# Tuning a nanobody against a mycobacterial Clp R domain protein

The target is a Clp R domain-containing protein from Mycobacterium, possibly a single domain of the full protein.

Target sequence: MLSSDGITSRDLAWALTQLGSAAKRALRRAHDEAYHRQNDHISSLHLLLALMAERSDPVVRALQSRTNGLSALTAAVEEAQGPQRTPRFIHLVYAPNAKSIVFHAARRSKAVGSTDTTPAHMWWALSRHPHSRAGALLFHFDQLDYVERLTQKPF

Starting nanobody, 122 residues: QVQLQESGGGLVQAGGSLRLSCAASGNGFRINYMGWYRQAPGKERELVAGIYSNGKTYYADSVKGRFTISRDNAKNTVYLQMNSLKPEDTAVYYCAVNASDPSDPSYEGGYWGQGTQVTVSS

Backbone model:
Amino acid sequence: MLSSDGITSRDLAWALTQLGSAAKRALRRAHDEAYHRQNDHISSLHLLLALMAERSDPVVRALQSRTNGLSALTAAVEEAQGPQRTPRFIHLVYAPNAKSIVFHAARRSKAVGSTDTTPAHMWWALSRHPHSRAGALLFHFDQLDYVERLTQKPF
Amino acid sequence: QVQLQESGGGLVQAGGSLRLSCAASGNGFRINYMGWYRQAPGKERELVAGIYSNGKTYYADSVKGRFTISRDNAKNTVYLQMNSLKPEDTAVYYCAVNASDPSDPSYEGGYWGQGTQVTVSS
């Protein structure tokens, strides 16, 4: 039962302190995706694309084995984000659903006794946001419940 | 900001029917997804049915064939027609909406209703 409402800047700041190195890489990649499209926000789609780009990640490997190498899902996410553009210096903030995904990934990490937030926790949190744009695409490709099952137990 | 108004819950006998409604309002936001979740006592909230702006629908296996989701785009209202209700359908039902800002496609928010009780007695 995950909601994007009521998550404060302080909650996000706390969640960002919990990130392990792989999760930090994913968030930097999500920032770069938004930045190179002149978006004002980091969205759930940027997070999804960033997580999928980590080919060594166990969730990504599992999706790849199930979904024809992820190509159709990747193309749909890229189309939904729009074209590449020349970057500008702009302050990026997290959109409400992206903020909620990051926050609940950190809470999940603590609930399962992990030392830091991992991409698996972010995948779990993403699967618990079916109303987000990223959740909608995962659902369209029959991956939403699968990702939840894959991430139900700690890796 | 998007505001949600849920209605249609109540007490019904097993085998009966209820129709839930959820109207979404908000200045300048596009409603991309509308759906229904439910939470029974002691259980996690689960997706029951959803409808996307392109008309695609989702149903949980436990309700497929009994529940129908529909959408009135002119009113930004989603309906859940619940037929052949069973005691295990007893839960608080929550409307959920995804809305985006057309002027910034990267901005998106998820919104939840306060919930409406559905009780199915034997």

The site considered here combines target loops, around H41 and H131, with helical residues such as N97 and F139. All structures and binding outcomes below are computed, with no laboratory measurement behind them. Numbering runs sequentially along each chain, without an antibody scheme, and every edit is to the binder.

## Round 1

What is the predicted impact of N98H+P105Y+E108V, three CDR3 edits to a starting design whose placement on the target is uncertain?

Predicted binding strength decreases. The variant cannot be placed reliably either, and no single edit can be blamed.

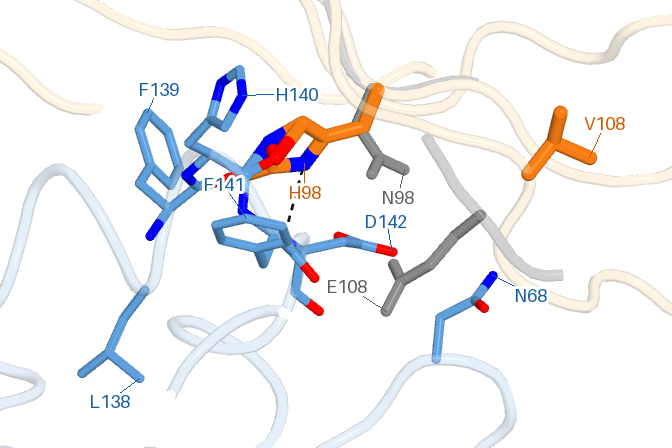
N98H+E108V near target F139 and H140, with the old binder overlaid on the new pose, old side chains gray, new ones orange and target residues blue. Throughout, dashed lines are the polar contacts of just the one model drawn; the text goes by what most predictions agree on, which may be fewer bonds.

## Round 2

How does N98L, replacing a CDR3 asparagine with no established partners, alter recognition of the target?

Modelled recognition worsens. Leucine trades a polar amide for a hydrocarbon, but without a dependable pose, contacts cannot explain the decline.

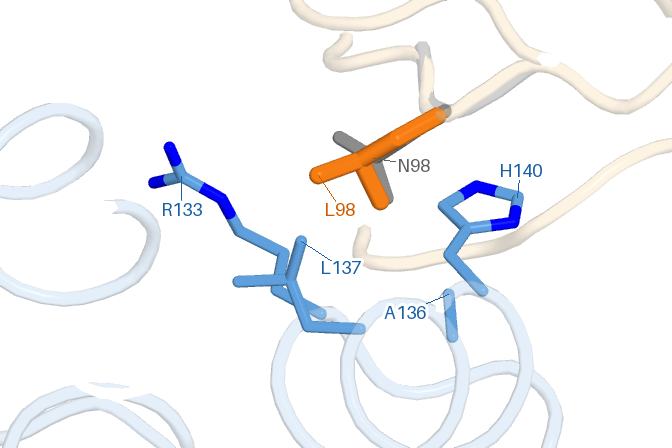
N98L with target R133, A136 and H140, the old binder overlaid on the new pose.

## Round 3

Would the binder bind better or worse after E108A, which trims a CDR3 glutamate whose contacts are unknown?

Worse, by prediction. The pose remains uncertain, so the lost charge and reach are only possible causes.

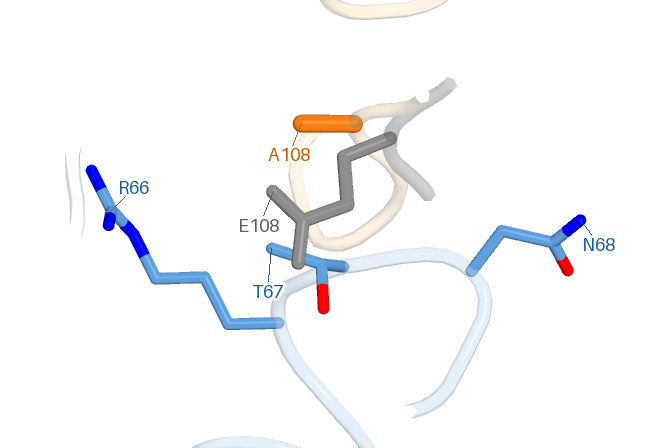
E108A with target R66, T67 and N68, the old binder overlaid on the new pose.

## Round 4

Up, down, or flat: binding after E108S, at the same unplaced glutamate?

Predicted binding goes down, again with no trustworthy contacts. A small hydroxyl side chain apparently cannot stand in for glutamate.

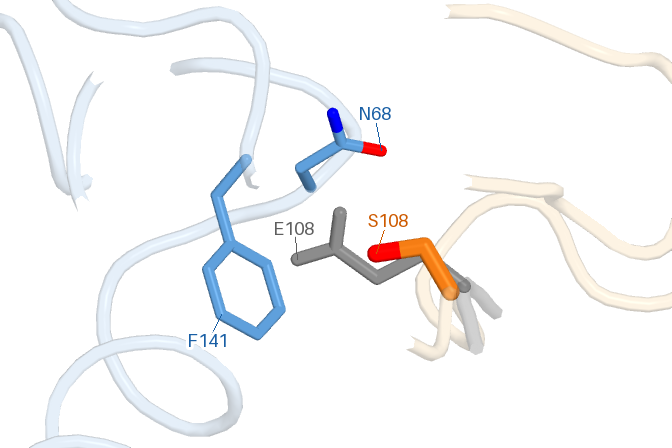
E108S with target N68 and F141, the old binder overlaid on the new pose.

## Round 5

Does S106Y, which puts an aromatic ring in place of a CDR3 serine with no known partners, hurt binding?

Yes, it hurts predicted binding. Tyrosine may be too bulky, though the structure is too uncertain to tell.

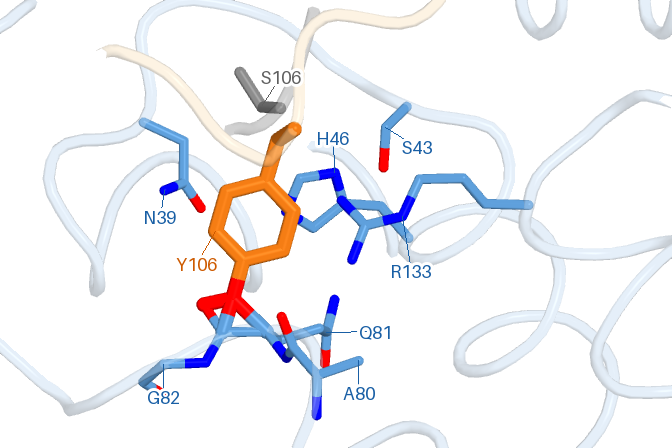
S106Y with target N39, S43 and H46.

## Round 6

What does E108N, exchanging the unplaced glutamate for a shorter, neutral amide, do to binding strength?

Computed binding strength decreases, and the starting design remains the running best. No reliable contacts emerge, but the alanine, serine and asparagine results together suggest that glutamate's length or charge matters.

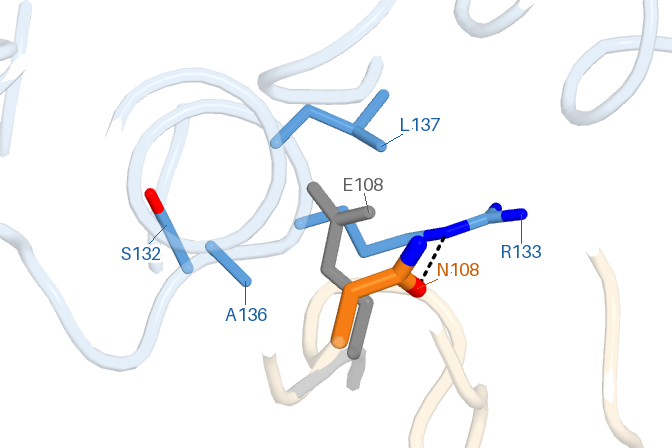
E108N with target S132, R133 and A136, the old binder overlaid on the new pose.

## Round 7

How does Y33F, removing the hydroxyl from a CDR1 tyrosine with undetermined contacts, alter recognition?

Predicted recognition improves greatly, and this variant becomes the running best. The binder now has a well-defined pose, with its F33 against target H131. Plausibly, this spot suits a ring but offers no partner for a buried hydroxyl.

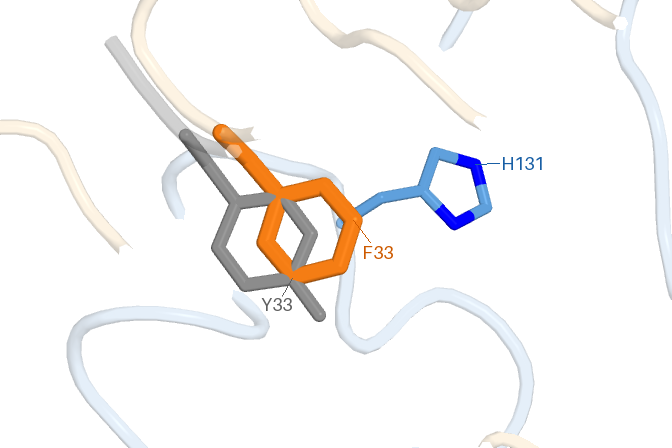
Y33F with target H131.

## Round 8

Would binding be better or worse after N54P, at a CDR2 asparagine that grazes target H140?

Neither: it is predicted to be similar, and the edit is not kept. Proline makes no lasting contact. Binder Y52 gains packing against target P130, while binder N98 loses its hydrogen bond to target N97 and its packing against H131. These shifts may offset each other.

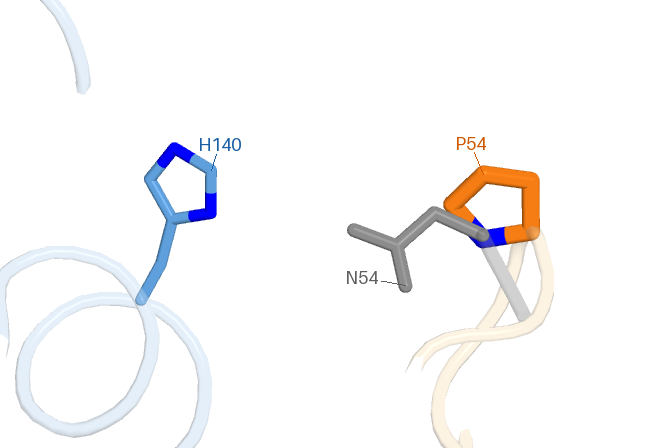
N54P with target H140.

## Round 9

Binder N32 in CDR1 brushes target R133, Y58 in CDR2 rests on target F139, and Y107 in CDR3 lies against target H41 and P96. Is binding up, down, or flat after N32T+Y58F+Y107L?

Down, in the prediction. Binder T32 has no stable partner, F58 retains target F139, and L107 keeps target H41 but loses P96. Leucine may cover less of that patch than a ring does, although the edits cannot be separated.

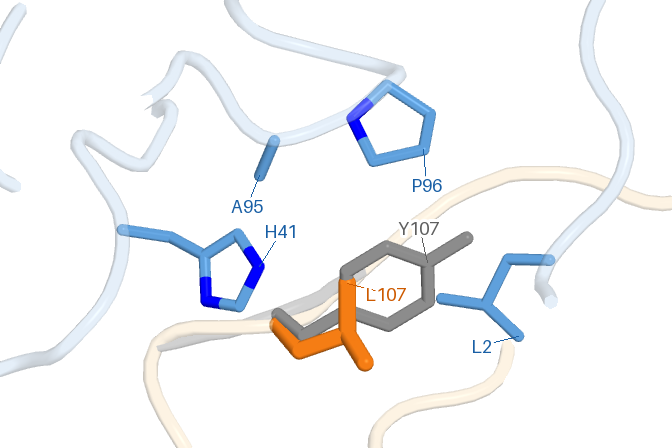
Y107L with target H41, A95 and P96.

## Round 10

Binder S106 nestles against target N39 and H41 and hydrogen-bonds to the H41 backbone. Does S106K hurt binding?

Yes, predicted binding suffers badly, and the binder can no longer be placed with confidence. Lysine probably cannot fit where serine reaches the backbone, consistent with the earlier tyrosine result.

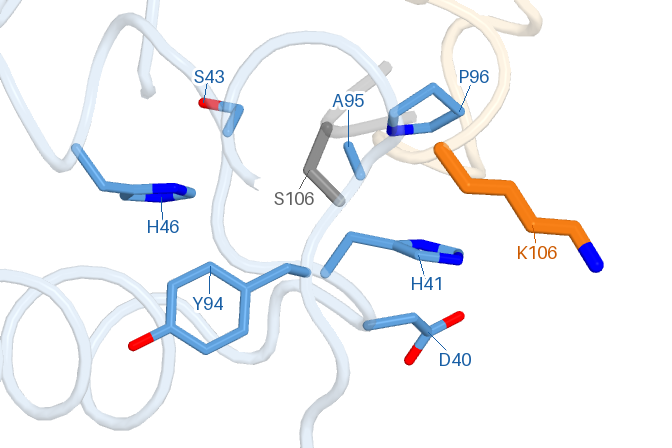
S106K with target D40, H41 and S43, the variant overlaid on the earlier design's pose.

## Round 11

Binder F33 touches target H131. In CDR2, Y52 contacts target A136 and F139 and hydrogen-bonds to the P130 backbone, while binder K56 contacts target F139 and hydrogen-bonds to the H140 backbone. What is the impact of F33Y+Y52L+K56I?

Predicted binding strength drops sharply, and the pose becomes uncertain. Undoing the helpful Y33F edit is a likely contributor, but the CDR2 edits may also cost something.

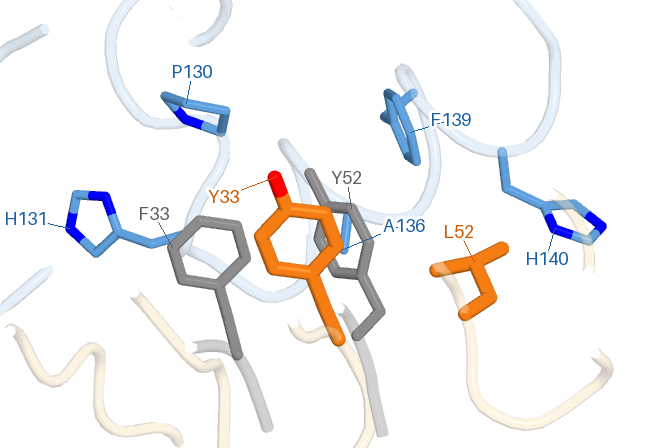
F33Y+Y52L with target P130, H131, A136 and F139.

## Round 12

How does Y52M alone alter recognition, given the tyrosine's contacts with target P130, A136 and F139?

Modelled recognition worsens greatly. Methionine retains only target A136, and binder N98 and E108 lose their hydrogen bonds to target N97. Tyrosine seems to serve both as a flat surface against the helix and as a hydroxyl donor to the neighbouring loop.

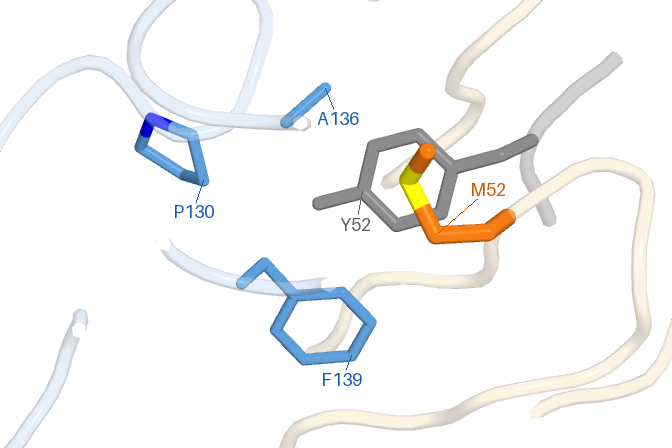
Y52M with target P130, A136 and F139.

## Round 13

In the running best, N98 hydrogen-bonds to target N97 and the H131 backbone, and also leans on H131. Would binding be better or worse after N98L in this setting?

Far worse, by prediction. Leucine lies against target H131, S132 and R133 but loses the hydrogen bonds.

Elsewhere, the binder gains a hydrogen bond from N54 to target H140, a salt bridge from K56 to target D142, and packing of E108 against target S44. It loses the salt bridge from its E44 to target R128, along with packing of D104 against target D40 and Y107 against target P96. The new contacts apparently cannot make up for the lost ones.

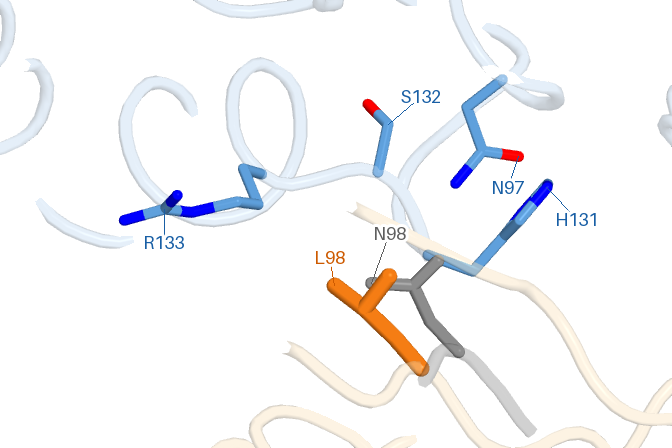
N98L with target N97, H131, S132 and R133.

## Round 14

Binder N32 skims target R133, Y58 meets target F139, and N98 bonds to target N97 and H131. Up, down, or flat: binding after N32S+Y58V+N98W?

Computed binding is far down, with no dependable pose. Tryptophan may crowd a polar spot and valine may lose the aromatic contact, but neither effect is isolated.

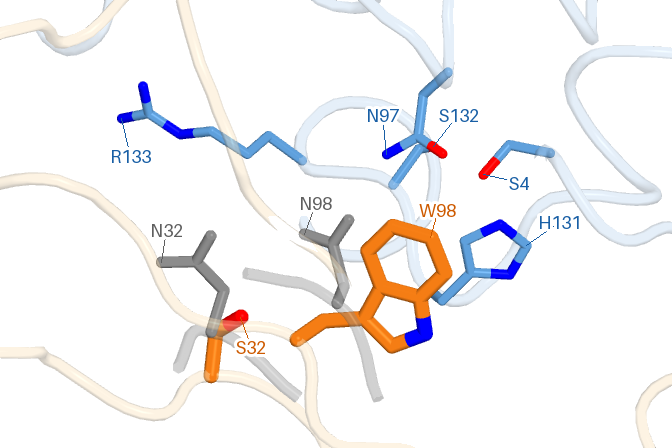
N32S+N98W with target N97, H131 and R133.

## Round 15

Binder G110, in CDR3, hydrogen-bonds to target N97 through its backbone. Does G110S hurt binding?

No, it is predicted to help, and it joins Y33F in the running best. Serine hydrogen-bonds to target N97 and H131, so its hydroxyl probably helps by linking these parts of the site.

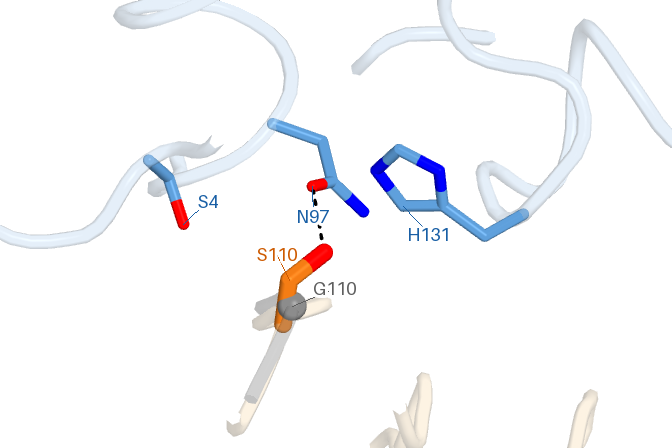
G110S with target S4, N97 and H131.

## Round 16

Binder N98 now rests against target H131 and hydrogen-bonds to its backbone. What does N98I do to binding strength?

Predicted binding strength falls steeply, leaving the pose unresolved. Like leucine, isoleucine offers no side-chain hydrogen bond, and its branched shape may also fit poorly.

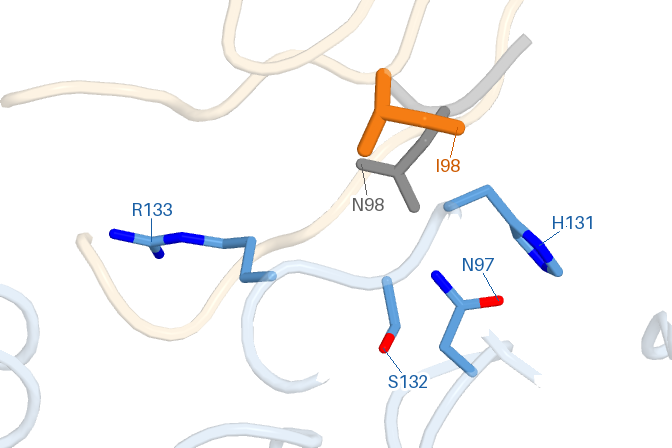
N98I with target N97, H131, S132 and R133.

## Round 17

Binder N54 lightly touches target H140, N98 holds target H131, and G109 in CDR3 just reaches target P96 and N97. How does N54D+N98S+G109A alter recognition?

Predicted recognition improves, and all three edits enter the running best. Binder D54 still only grazes target H140. Binder S98 keeps the target H131 contacts and adds a hydrogen bond to N97, while binder A109 settles against target P96. Binder S110 also gains a backbone hydrogen bond to target N97. A compact polar group at 98 and an added methyl at 109 may both help, but the credit cannot be divided.

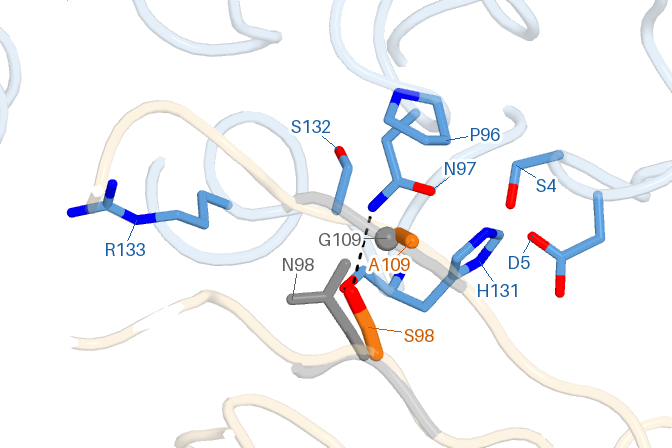
N98S+G109A with target P96, N97 and H131.

## Round 18

Would binding be better or worse after P105A, at a CDR3 proline whose backbone hydrogen-bonds to target R133?

Neither: it is expected to be similar, so the running best keeps proline. Alanine makes the same backbone bond, which presumably does not need the ring.

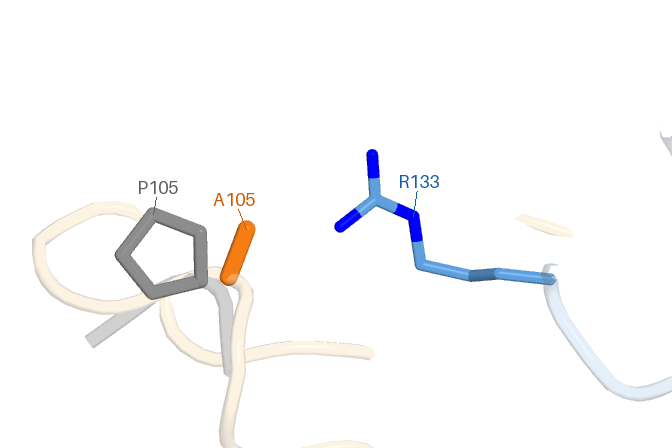
P105A with target R133.

## The overall best and what the target wants

The overall best carries Y33F+N54D+N98S+G109A+S110 in place of the starting residues, the serine coming from G110S. It has a confidently modelled interface and is predicted to bind far better than the start.

Final sequence: QVQLQESGGGLVQAGGSLRLSCAASGNGFRINFMGWYRQAPGKERELVAGIYSDGKTYYADSVKGRFTISRDNAKNTVYLQMNSLKPEDTAVYYCAVSASDPSDPSYEASYWGQGTQVTVSS

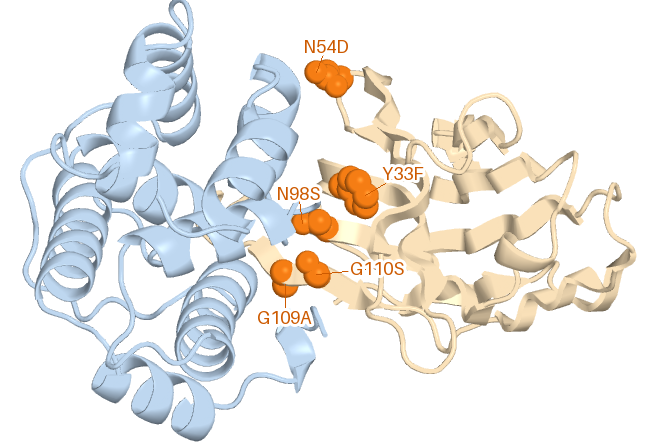
The final complex, with the target pale blue, the binder pale orange and side chains that differ from the start as orange spheres.

Around target H131 and N97, the predictions favor phenylalanine at binder position 33 and small hydrogen-bonding side chains at 98 and 110. The binder's framework adds a hydrogen bond from Y37 to target H131 and packing of L47 against target P130. They also favor tyrosine at binder 52, spanning target P130, A136 and F139, with binder Y58 beside target F139 and K56 bonding to target H140.

Along CDR3, they favor serine at 106 for the target H41 backbone and glutamate at 108, which in the final model hydrogen-bonds with target S44, N97 and R133. Binder Y107 and A109 cover target P96, though neither was edited alone. Binder positions 54 and 105 appear more tolerant.

The predictions disfavor restoring the hydroxyl at binder 33, removing the tyrosine ring at 52, placing hydrophobic or bulky residues at 98, enlarging 106, and putting shorter, neutral side chains at 108.